# Reshaping a nanobody against a Spirosoma transposase domain

The surface covered by this nanobody consisted of a β-strand and a neighbouring helix, offering backbone hydrogen-bonding groups beside a patch of alanine and leucine side chains. It belonged to an IS110-like transposase N-terminal domain-containing protein from an unclassified Spirosoma. All structures and outcomes here were computed, and none was checked by experiment.

Target sequence: MDIRYFIGVDVSKATLDWAVFDGKTIVLQAQSVNSPAAIRATVKLMKALPGFTVIESVGCLEHTGIYCAHLLSSLYKLKLPIWLESSLQIKKAGGLQRGKSDTIDAIRIAQYAFRFRDKMCLWHPPRPILQY

Starting nanobody: QVQLVESGGGLVQAGGSLRLSCAASRRTFSIRSMAWFRQAPGKEREFVAKINLGDGSTTYGDSVKGRFTISRDKGKNTVYLQMDSLKPEDTAVYYCAASEVSVSGVGERYFEYWGQGTQVTVSS

Predicted starting complex, target first:
């Protein structure tokens, strides 16, 4: 799988911070509310990037508990590959530069995804359980 | 649906000042940025100014830096464009634009909602 765009998302209760890395530069930074409509609007803006396709992109985020639900559900419906990663792994790989804005954290997640892309583990929603 | 209503356009002498305002007619909690664009006759639409409604940061087009100031009314989805030291080349239709996403770019493609425009004419 050849990934062209590495999308880092820093998830908070009320807002999402986004950074899109193309392997050389951060080509887009954005901030939205944490809602399905705003998530769809943000991905729509990314479709204006040169050669953007969902199948050659990956959305990477830290596991932050229940605040990821809108993002996971919305990106999955949009067919964007999702890499859900532990906060500890991202922190260990990127060093400790806390206290910066959320957009800086999104940049680190995007760069982490590029740097460790050979270790990518795609997330899928749980399968429904059939009951008899 | 967000609707944008511009006001404050008109005729003004060169060297004068004018203040445009733009209000989102529907209060949606999701508007994250607002901007002004302008289009002179026979020219492409040009970025003028943008404000991030989250952190208040502003961006200006090179042709208006130092003369124009974008600001917001806190607690409302209303922005203003203060235009000072006006020149005949500032004559254009000025459009308010808004987005539910605050992006680092300034292109038209980053704005989903647009007003009808208000005419500004600067006479010599």
């Amino acid at each position: 799988m050849d990934i062209r765009y590495f999308i880092g998302v820093d998830v908070s209760k009320a807002t999402l911070d986004w950074a899109v890395f193309d392997g050389k530069t951060i080509v887009l930074q954005a901030q939205s509310v944490n809602s399905p409509a705003a998530i769809r609007a943000t991905v729509k803006l990314m479709k204006a990037l040169p050669g953007f396709t969902v199948i050659e992109s990956v959305g990477c985020l830290e596991h932050t508990g229940i605040y990821c639900a809108h993002l996971l559900s919305s990106l999955y419906k949009l067919k964007l590959p999702i890499w859900l990663e532990s906060s500890l792994q991202i922190k260990k790989a990127g060093g400790l530069q806390r206290g910066k804005s959320d957009t800086i954290d999104a940049i680190r997640i995007a760069q982490y995804a590029f740097r460790f892309r050979d270790k990518m583990c795609l997330w899928h929603p749980p399968r429904p359980i059939l009951q008899y | 649906q967000v609707q944008l209503v511009e006001s404050g356009g008109g005729l003004v002498q060169a060297g004068g000042s004018l203040r445009l305002s733009c209000a989102a007619s529907r209060r949606t909690f999701s508007i994250r940025s607002m901007a002004w664009f302008r289009q002179a006759p026979g020219k492409e639409r040009e970025f003028v100014a943008k404000i991030n409604l989250g952190d208040g940061s502003t961006t200006y087009g090179d042709s208006v830096k130092g003369r124009f100031t974008i600001s917001r009314d806190k607690g409302k989805n209303t922005v203003y464009l203060q235009m000072d030291s006006l020149k005949p080349e500032d004559t254009a239709v000025y459009y308010c634009a808004a987005s539910e996403v605050s992006v680092s770019g300034v292109g038209e493609r980053y704005f989903e909602y647009w007003g009808q425009g208000t005419q500004v004419t600067v006479s010599s």

Residues are numbered sequentially along each chain, without an antibody numbering scheme. At the start, the binder's CDR3 loop supplied most of the interface. Its S102 and S104 paired backbone to backbone with target strand residues Q31 and Q29, while its V101 rested against the helix. Each mutant was compared with the parent sequence, meaning the best design up to that point.

## E112W

E112W was predicted to leave the parent sequence the better binder. In CDR3, E112 had only grazed A41 of the target helix. Tryptophan offered more nonpolar surface, but the mutant could not be placed reliably on the target, so its contacts gave no explanation. The replacement was set aside.

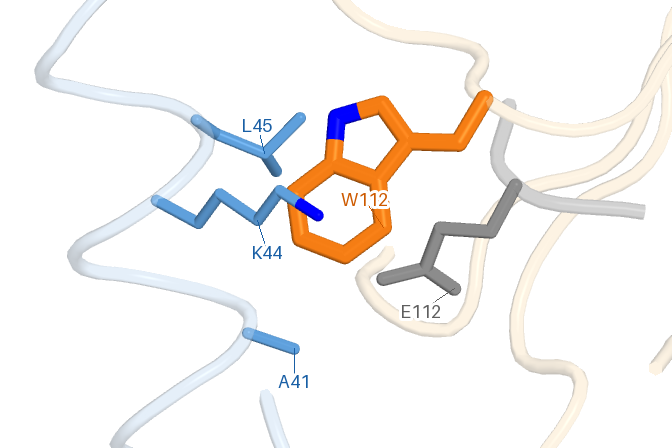
E112W near target A41, K44 and L45, with the old side chain gray, the new one orange and target residues blue. Only one of the repeated predictions is pictured each time, with dashes for its possible hydrogen bonds; only those that persist from model to model count as bonds in the text.

## R32Y + Y110R

The R32Y + Y110R mutant was predicted to bind worse. R32 in CDR1 had hydrogen-bonded to target Q31, and Y110 in CDR3 had leaned on target L28. Arginine is a questionable partner for leucine, but with an uncertain pose and simultaneous changes, neither replacement could be blamed. Both were dropped.

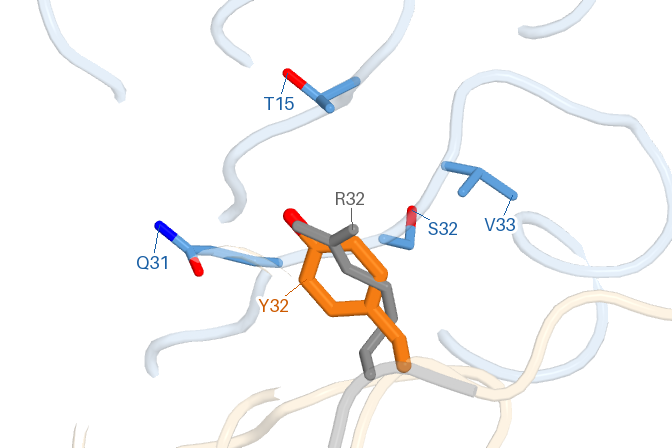
R32Y beside target T15, Q31, S32 and V33.

## R32Q + E112L

With R32Q + E112L applied, predicted binding was maintained. Binder Q32 lost the hydrogen bond to target Q31, while L112 settled against target K44 and L45. The pose shifted: binder E100 gained contact with target A41, but V101 lost target L45 and V103 lost target L28. Gains and losses may have cancelled, and the parent sequence stayed.

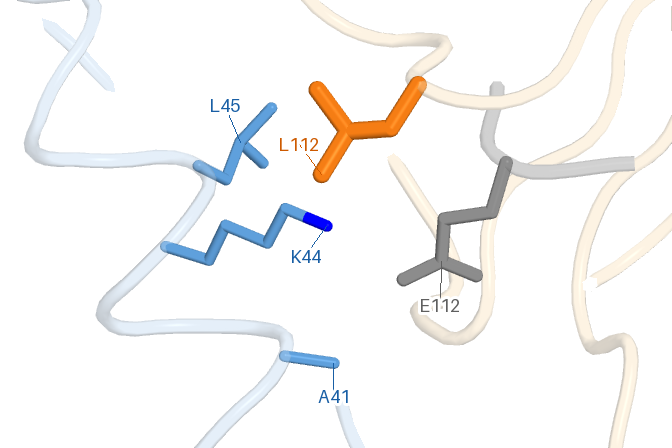
E112L beside target A41, K44 and L45.

## F29I + V103I

For F29I + V103I, the prediction was weaker binding. F29 in CDR1 had made no lasting contact, whereas V103 in CDR3 had lain against target L28 and A30. Both replacements preserved hydrophobic character while changing shape. No dependable pose emerged to show which mattered, and neither was kept.

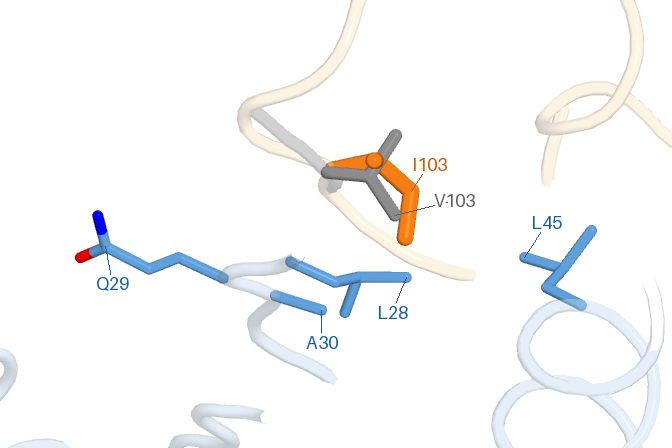
V103I near target L28, Q29, A30 and L45.

## R32K

R32K was predicted to leave the parent sequence far ahead. Lysine kept the positive charge but lacked the flat guanidinium group of the arginine that had bonded to target Q31. Losing that bond seemed an incomplete explanation, since the Q32 mutant had lost it too. The pose was unresolved, and arginine stayed.

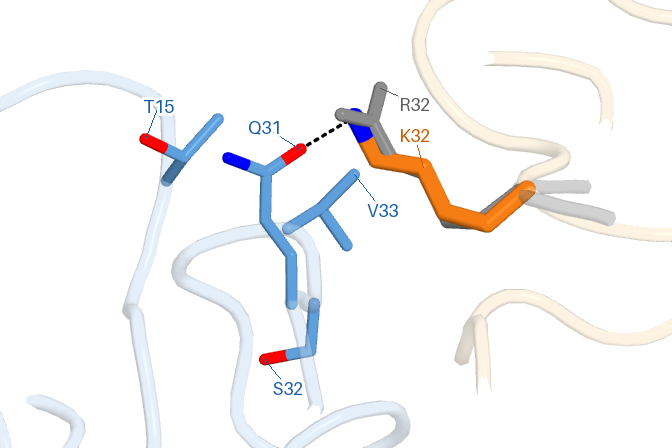
R32K near target T15, Q31, S32 and V33.

## V103H + E112W

The V103H + E112W mutant was predicted to bind far better and became the parent sequence. Where V103 had touched target L28 and A30, histidine lay against A30 and L45, bridging strand and helix. W112 went beyond glutamate's slight contact to cover target A41, K44 and L45, and binder Y110 gained target A48.

Flat rings plausibly suited these nonpolar surfaces, including the hydrocarbon stem of lysine. E112W alone had fared worse, so histidine evidently mattered in this pairing, although it was never tried alone.

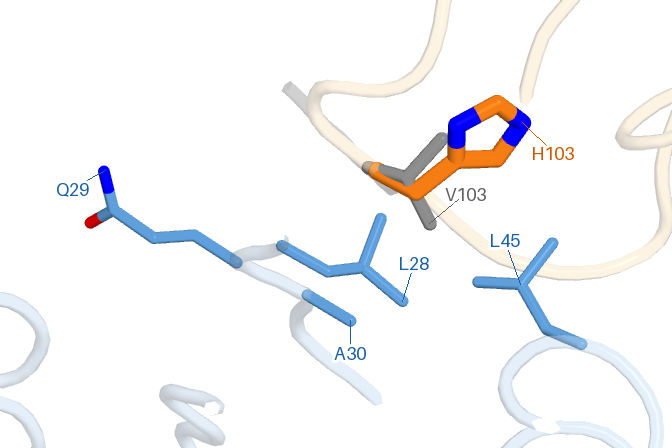
V103H among target L28, Q29, A30 and L45.

## H103V + W112Q

With H103V + W112Q applied, predicted binding was greatly reduced. Binder V103 held target A30 but lost L45, and Q112 only brushed A41 and L45, no longer reaching K44. Target A48 also lost its contact with binder Y110 and its backbone hydrogen bond from R109 in CDR3. The rings apparently supported the wider loop, and both were retained.

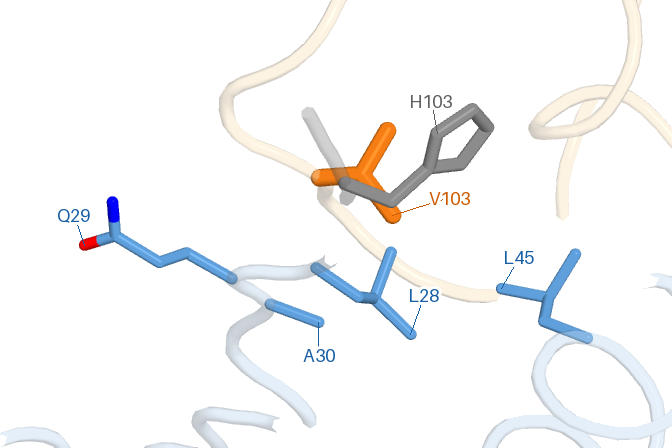
H103V beside target L28, Q29, A30 and L45.

## G105M

For G105M, the prediction was stronger binding. This CDR3 glycine had scarcely reached L28 on the target strand, whereas methionine nestled against it. A flexible, nonpolar side chain probably covered leucine surface that glycine had left open. The gain could be assigned to this lone replacement, which joined the parent sequence.

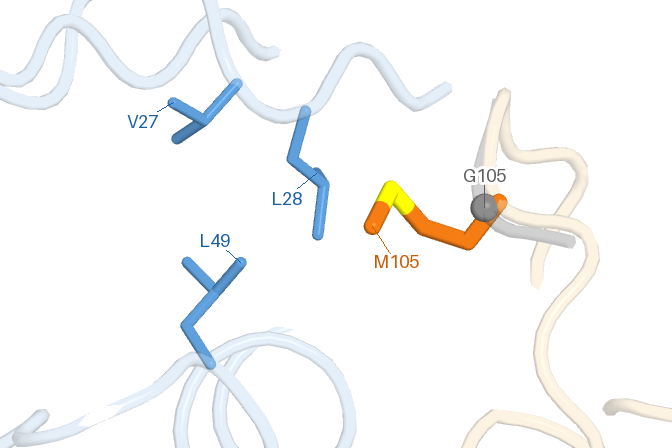
G105M near target V27, L28 and L49.

## V101A

V101A was predicted to leave the parent sequence much the stronger binder. Valine had fitted against target A41, T42 and L45, while alanine merely skimmed Q31, T42 and L45. Removing two methyl groups probably left a gap against the helix, so valine was kept.

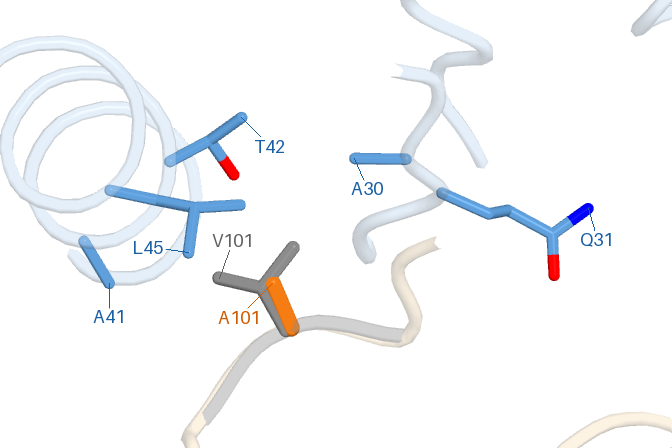
V101A among target A30, Q31, A41, T42 and L45.

## H103V + V106T + W112Q

The H103V + V106T + W112Q mutant was predicted to bind far worse and was discarded. Binder V103 only grazed target Q29, A30 and L45, and Q112 kept just L45 of tryptophan's partners. Binder R109 and Y110 again let go of target A48. CDR3 position 106 made no persistent contact as either residue, so removing the rings was the likelier cause.

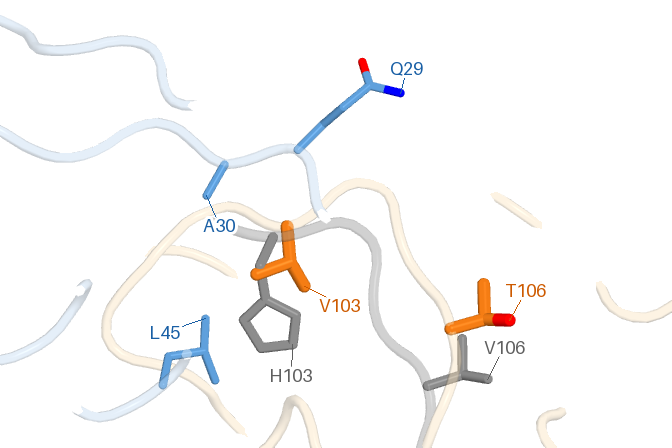
H103V and V106T, shown with target Q29, A30 and L45.

## G54V + S102A + H103I

With G54V + S102A + H103I applied, modelled binding fell sharply. G54 in CDR2 had not engaged the target, S102 had paired with the backbone of target Q31, and H103 had bridged target A30 and L45. Valine could have strained CDR2, or isoleucine substituted poorly for a ring, but no trustworthy pose was available to decide. The parent sequence stood.

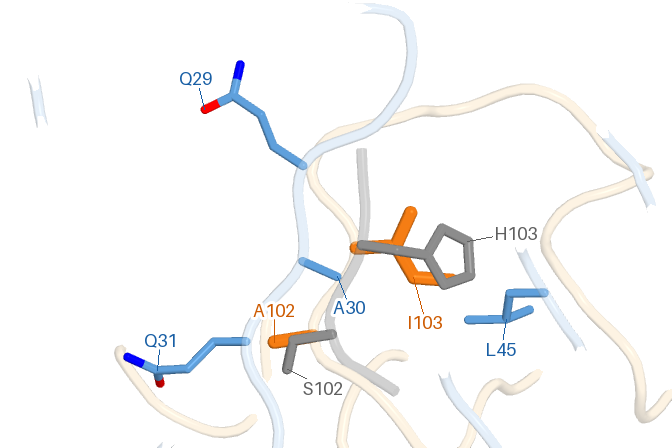
S102A and H103I near target Q29, A30, Q31 and L45.

## R32A + S104H

For R32A + S104H, the prediction was weaker binding. Binder R32 by then only brushed target V33, and alanine made no stable contact. H104 preserved the backbone pairing and packing with target Q29 but lost serine's additional hydrogen bond to that backbone. This suggested a role for the small hydroxyl, though R32A could have contributed. Neither was adopted.

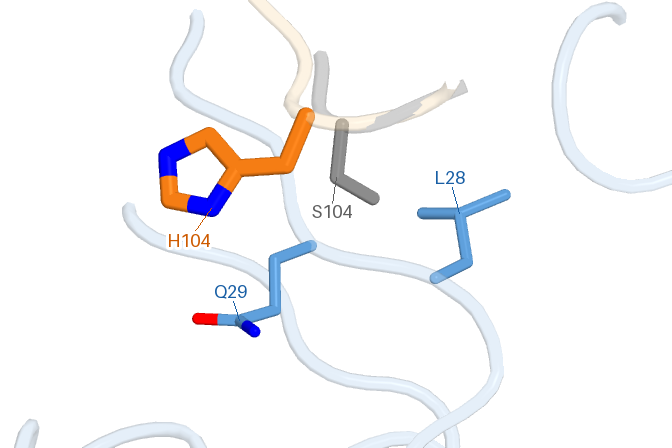
S104H beside target L28 and Q29.

## V101I + S104N + Y110R

V101I + S104N + Y110R was predicted to fall far behind the parent sequence. It enlarged the binder's valine against the helix, altered the serine bonded to target Q29, and put a charge where tyrosine had covered target L45 and A48. Any of these could have disturbed the fit, but the pose was too uncertain to tell. All were dropped.

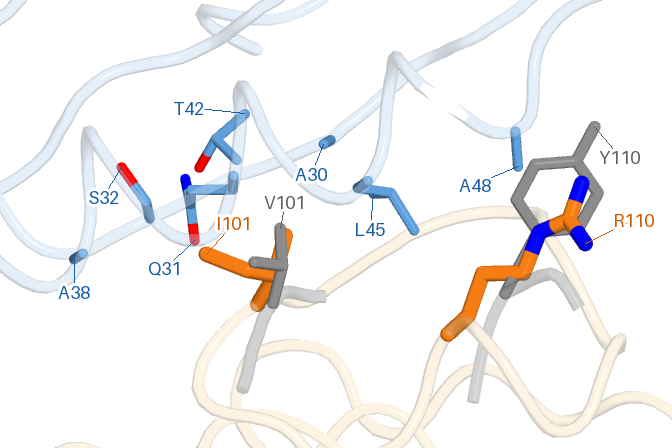
V101I and Y110R with target A30, Q31, S32, A38, T42, L45 and A48.

## H103W + R109K

The H103W + R109K mutant was predicted to bind far worse. Tryptophan may have been too bulky for histidine's place against target A30 and L45. Lysine may also have failed to reproduce arginine's packing and hydrogen bond at target A48. Without a credible pose these remained guesses, and the parent sequence was unchanged.

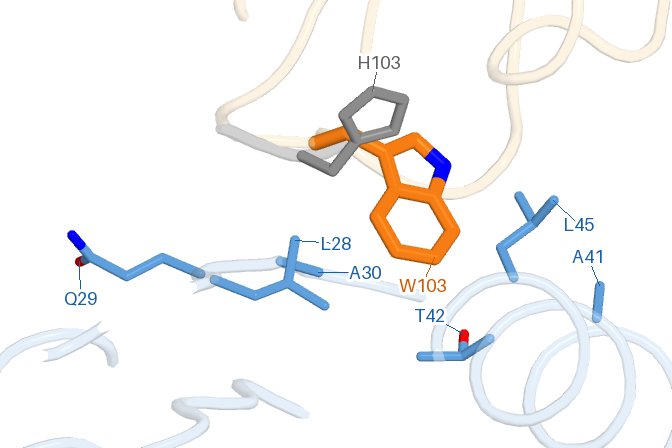
H103W among target L28, Q29, A30, A41, T42 and L45.

## S102A

With S102A applied, predicted binding was essentially unchanged. Alanine made the same backbone hydrogen bond with target Q31 as serine, so the hydroxyl appeared dispensable. This also suggested that G54V or H103I had driven the earlier decline. The parent sequence kept its serine at this step.

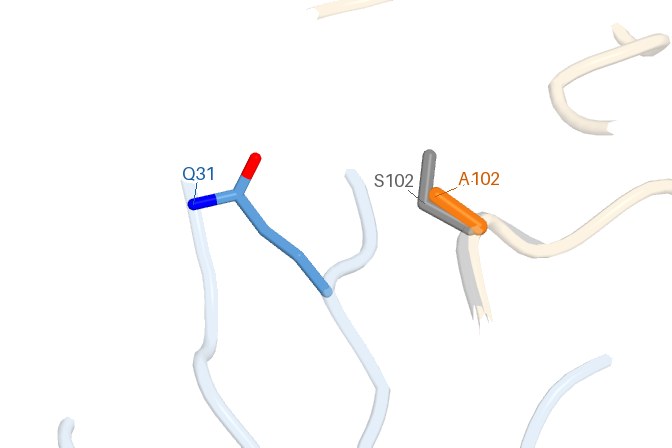
S102A beside target Q31.

## R32H + E100D + S102A

For R32H + E100D + S102A, the prediction was stronger binding, and all were carried forward. Binder H32 gave up arginine's faint contact with target V33, D100 in CDR3 grazed target A41 as glutamate had, and A102 stayed paired with target Q31.

The new contacts arose elsewhere in CDR1, where F29 met target A37 and A38, and I31 met target T15. Shorter side chains at binder positions 32 and 100 may have let that loop settle closer. S102A alone had been neutral, and the other replacements were never isolated.

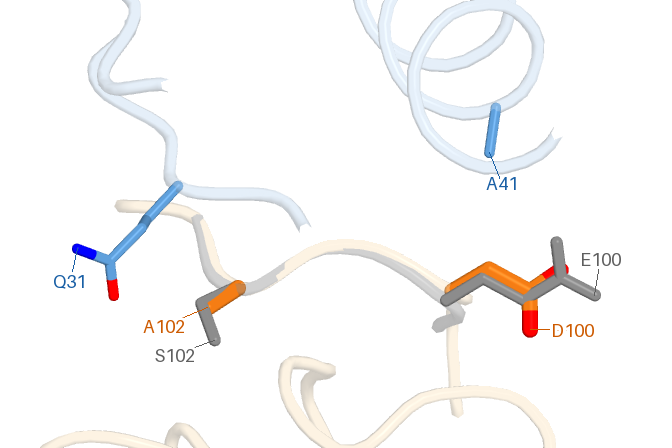
S102A and E100D with target Q31 and A41.

## The resulting design

The best design carried R32H + E100D + S102A + V103H + G105M + E112W. It was predicted to bind far better than the starting nanobody, with a confidently modelled interface.

Final sequence: QVQLVESGGGLVQAGGSLRLSCAASRRTFSIHSMAWFRQAPGKEREFVAKINLGDGSTTYGDSVKGRFTISRDKGKNTVYLQMDSLKPEDTAVYYCAASDVAHSMVGERYFWYWGQGTQVTVSS

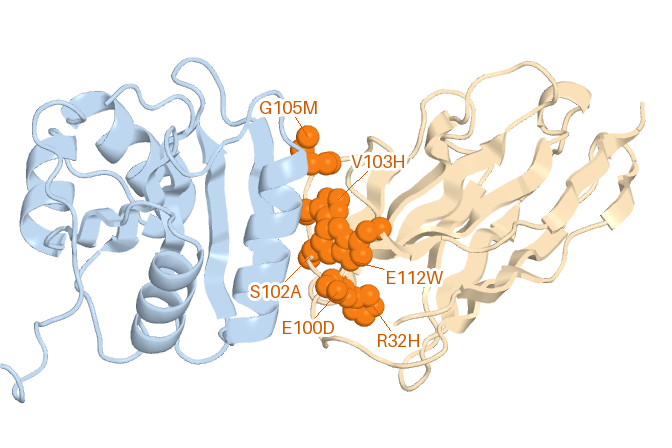
The final complex, with the target pale blue, the binder pale orange and side chains differing from the start as orange spheres.

## What this target wants from a binder

Along the strand, the predictions favored backbone pairing from binder positions 102 and 104 to target Q31 and Q29. Serine or alanine served at 102, while serine at 104 supplied an extra hydrogen bond. Methionine at binder position 105 covered target L28.

On the helix, they favored nonpolar coverage centred on target L45, using valine at binder position 101, tyrosine at 110, and histidine at 103 together with tryptophan at 112. Binder R109 bonded to the backbone of target A48, while hydrophobic F29 and I31 extended the interface through CDR1.

The clearest things to avoid were shrinking binder V101, removing the H103 and W112 rings together, and adding W112 while position 103 remained valine. R32K also fared poorly in the starting design. Isoleucine or tryptophan at 103 and arginine at 110 were disfavored less certainly, having appeared only alongside other replacements.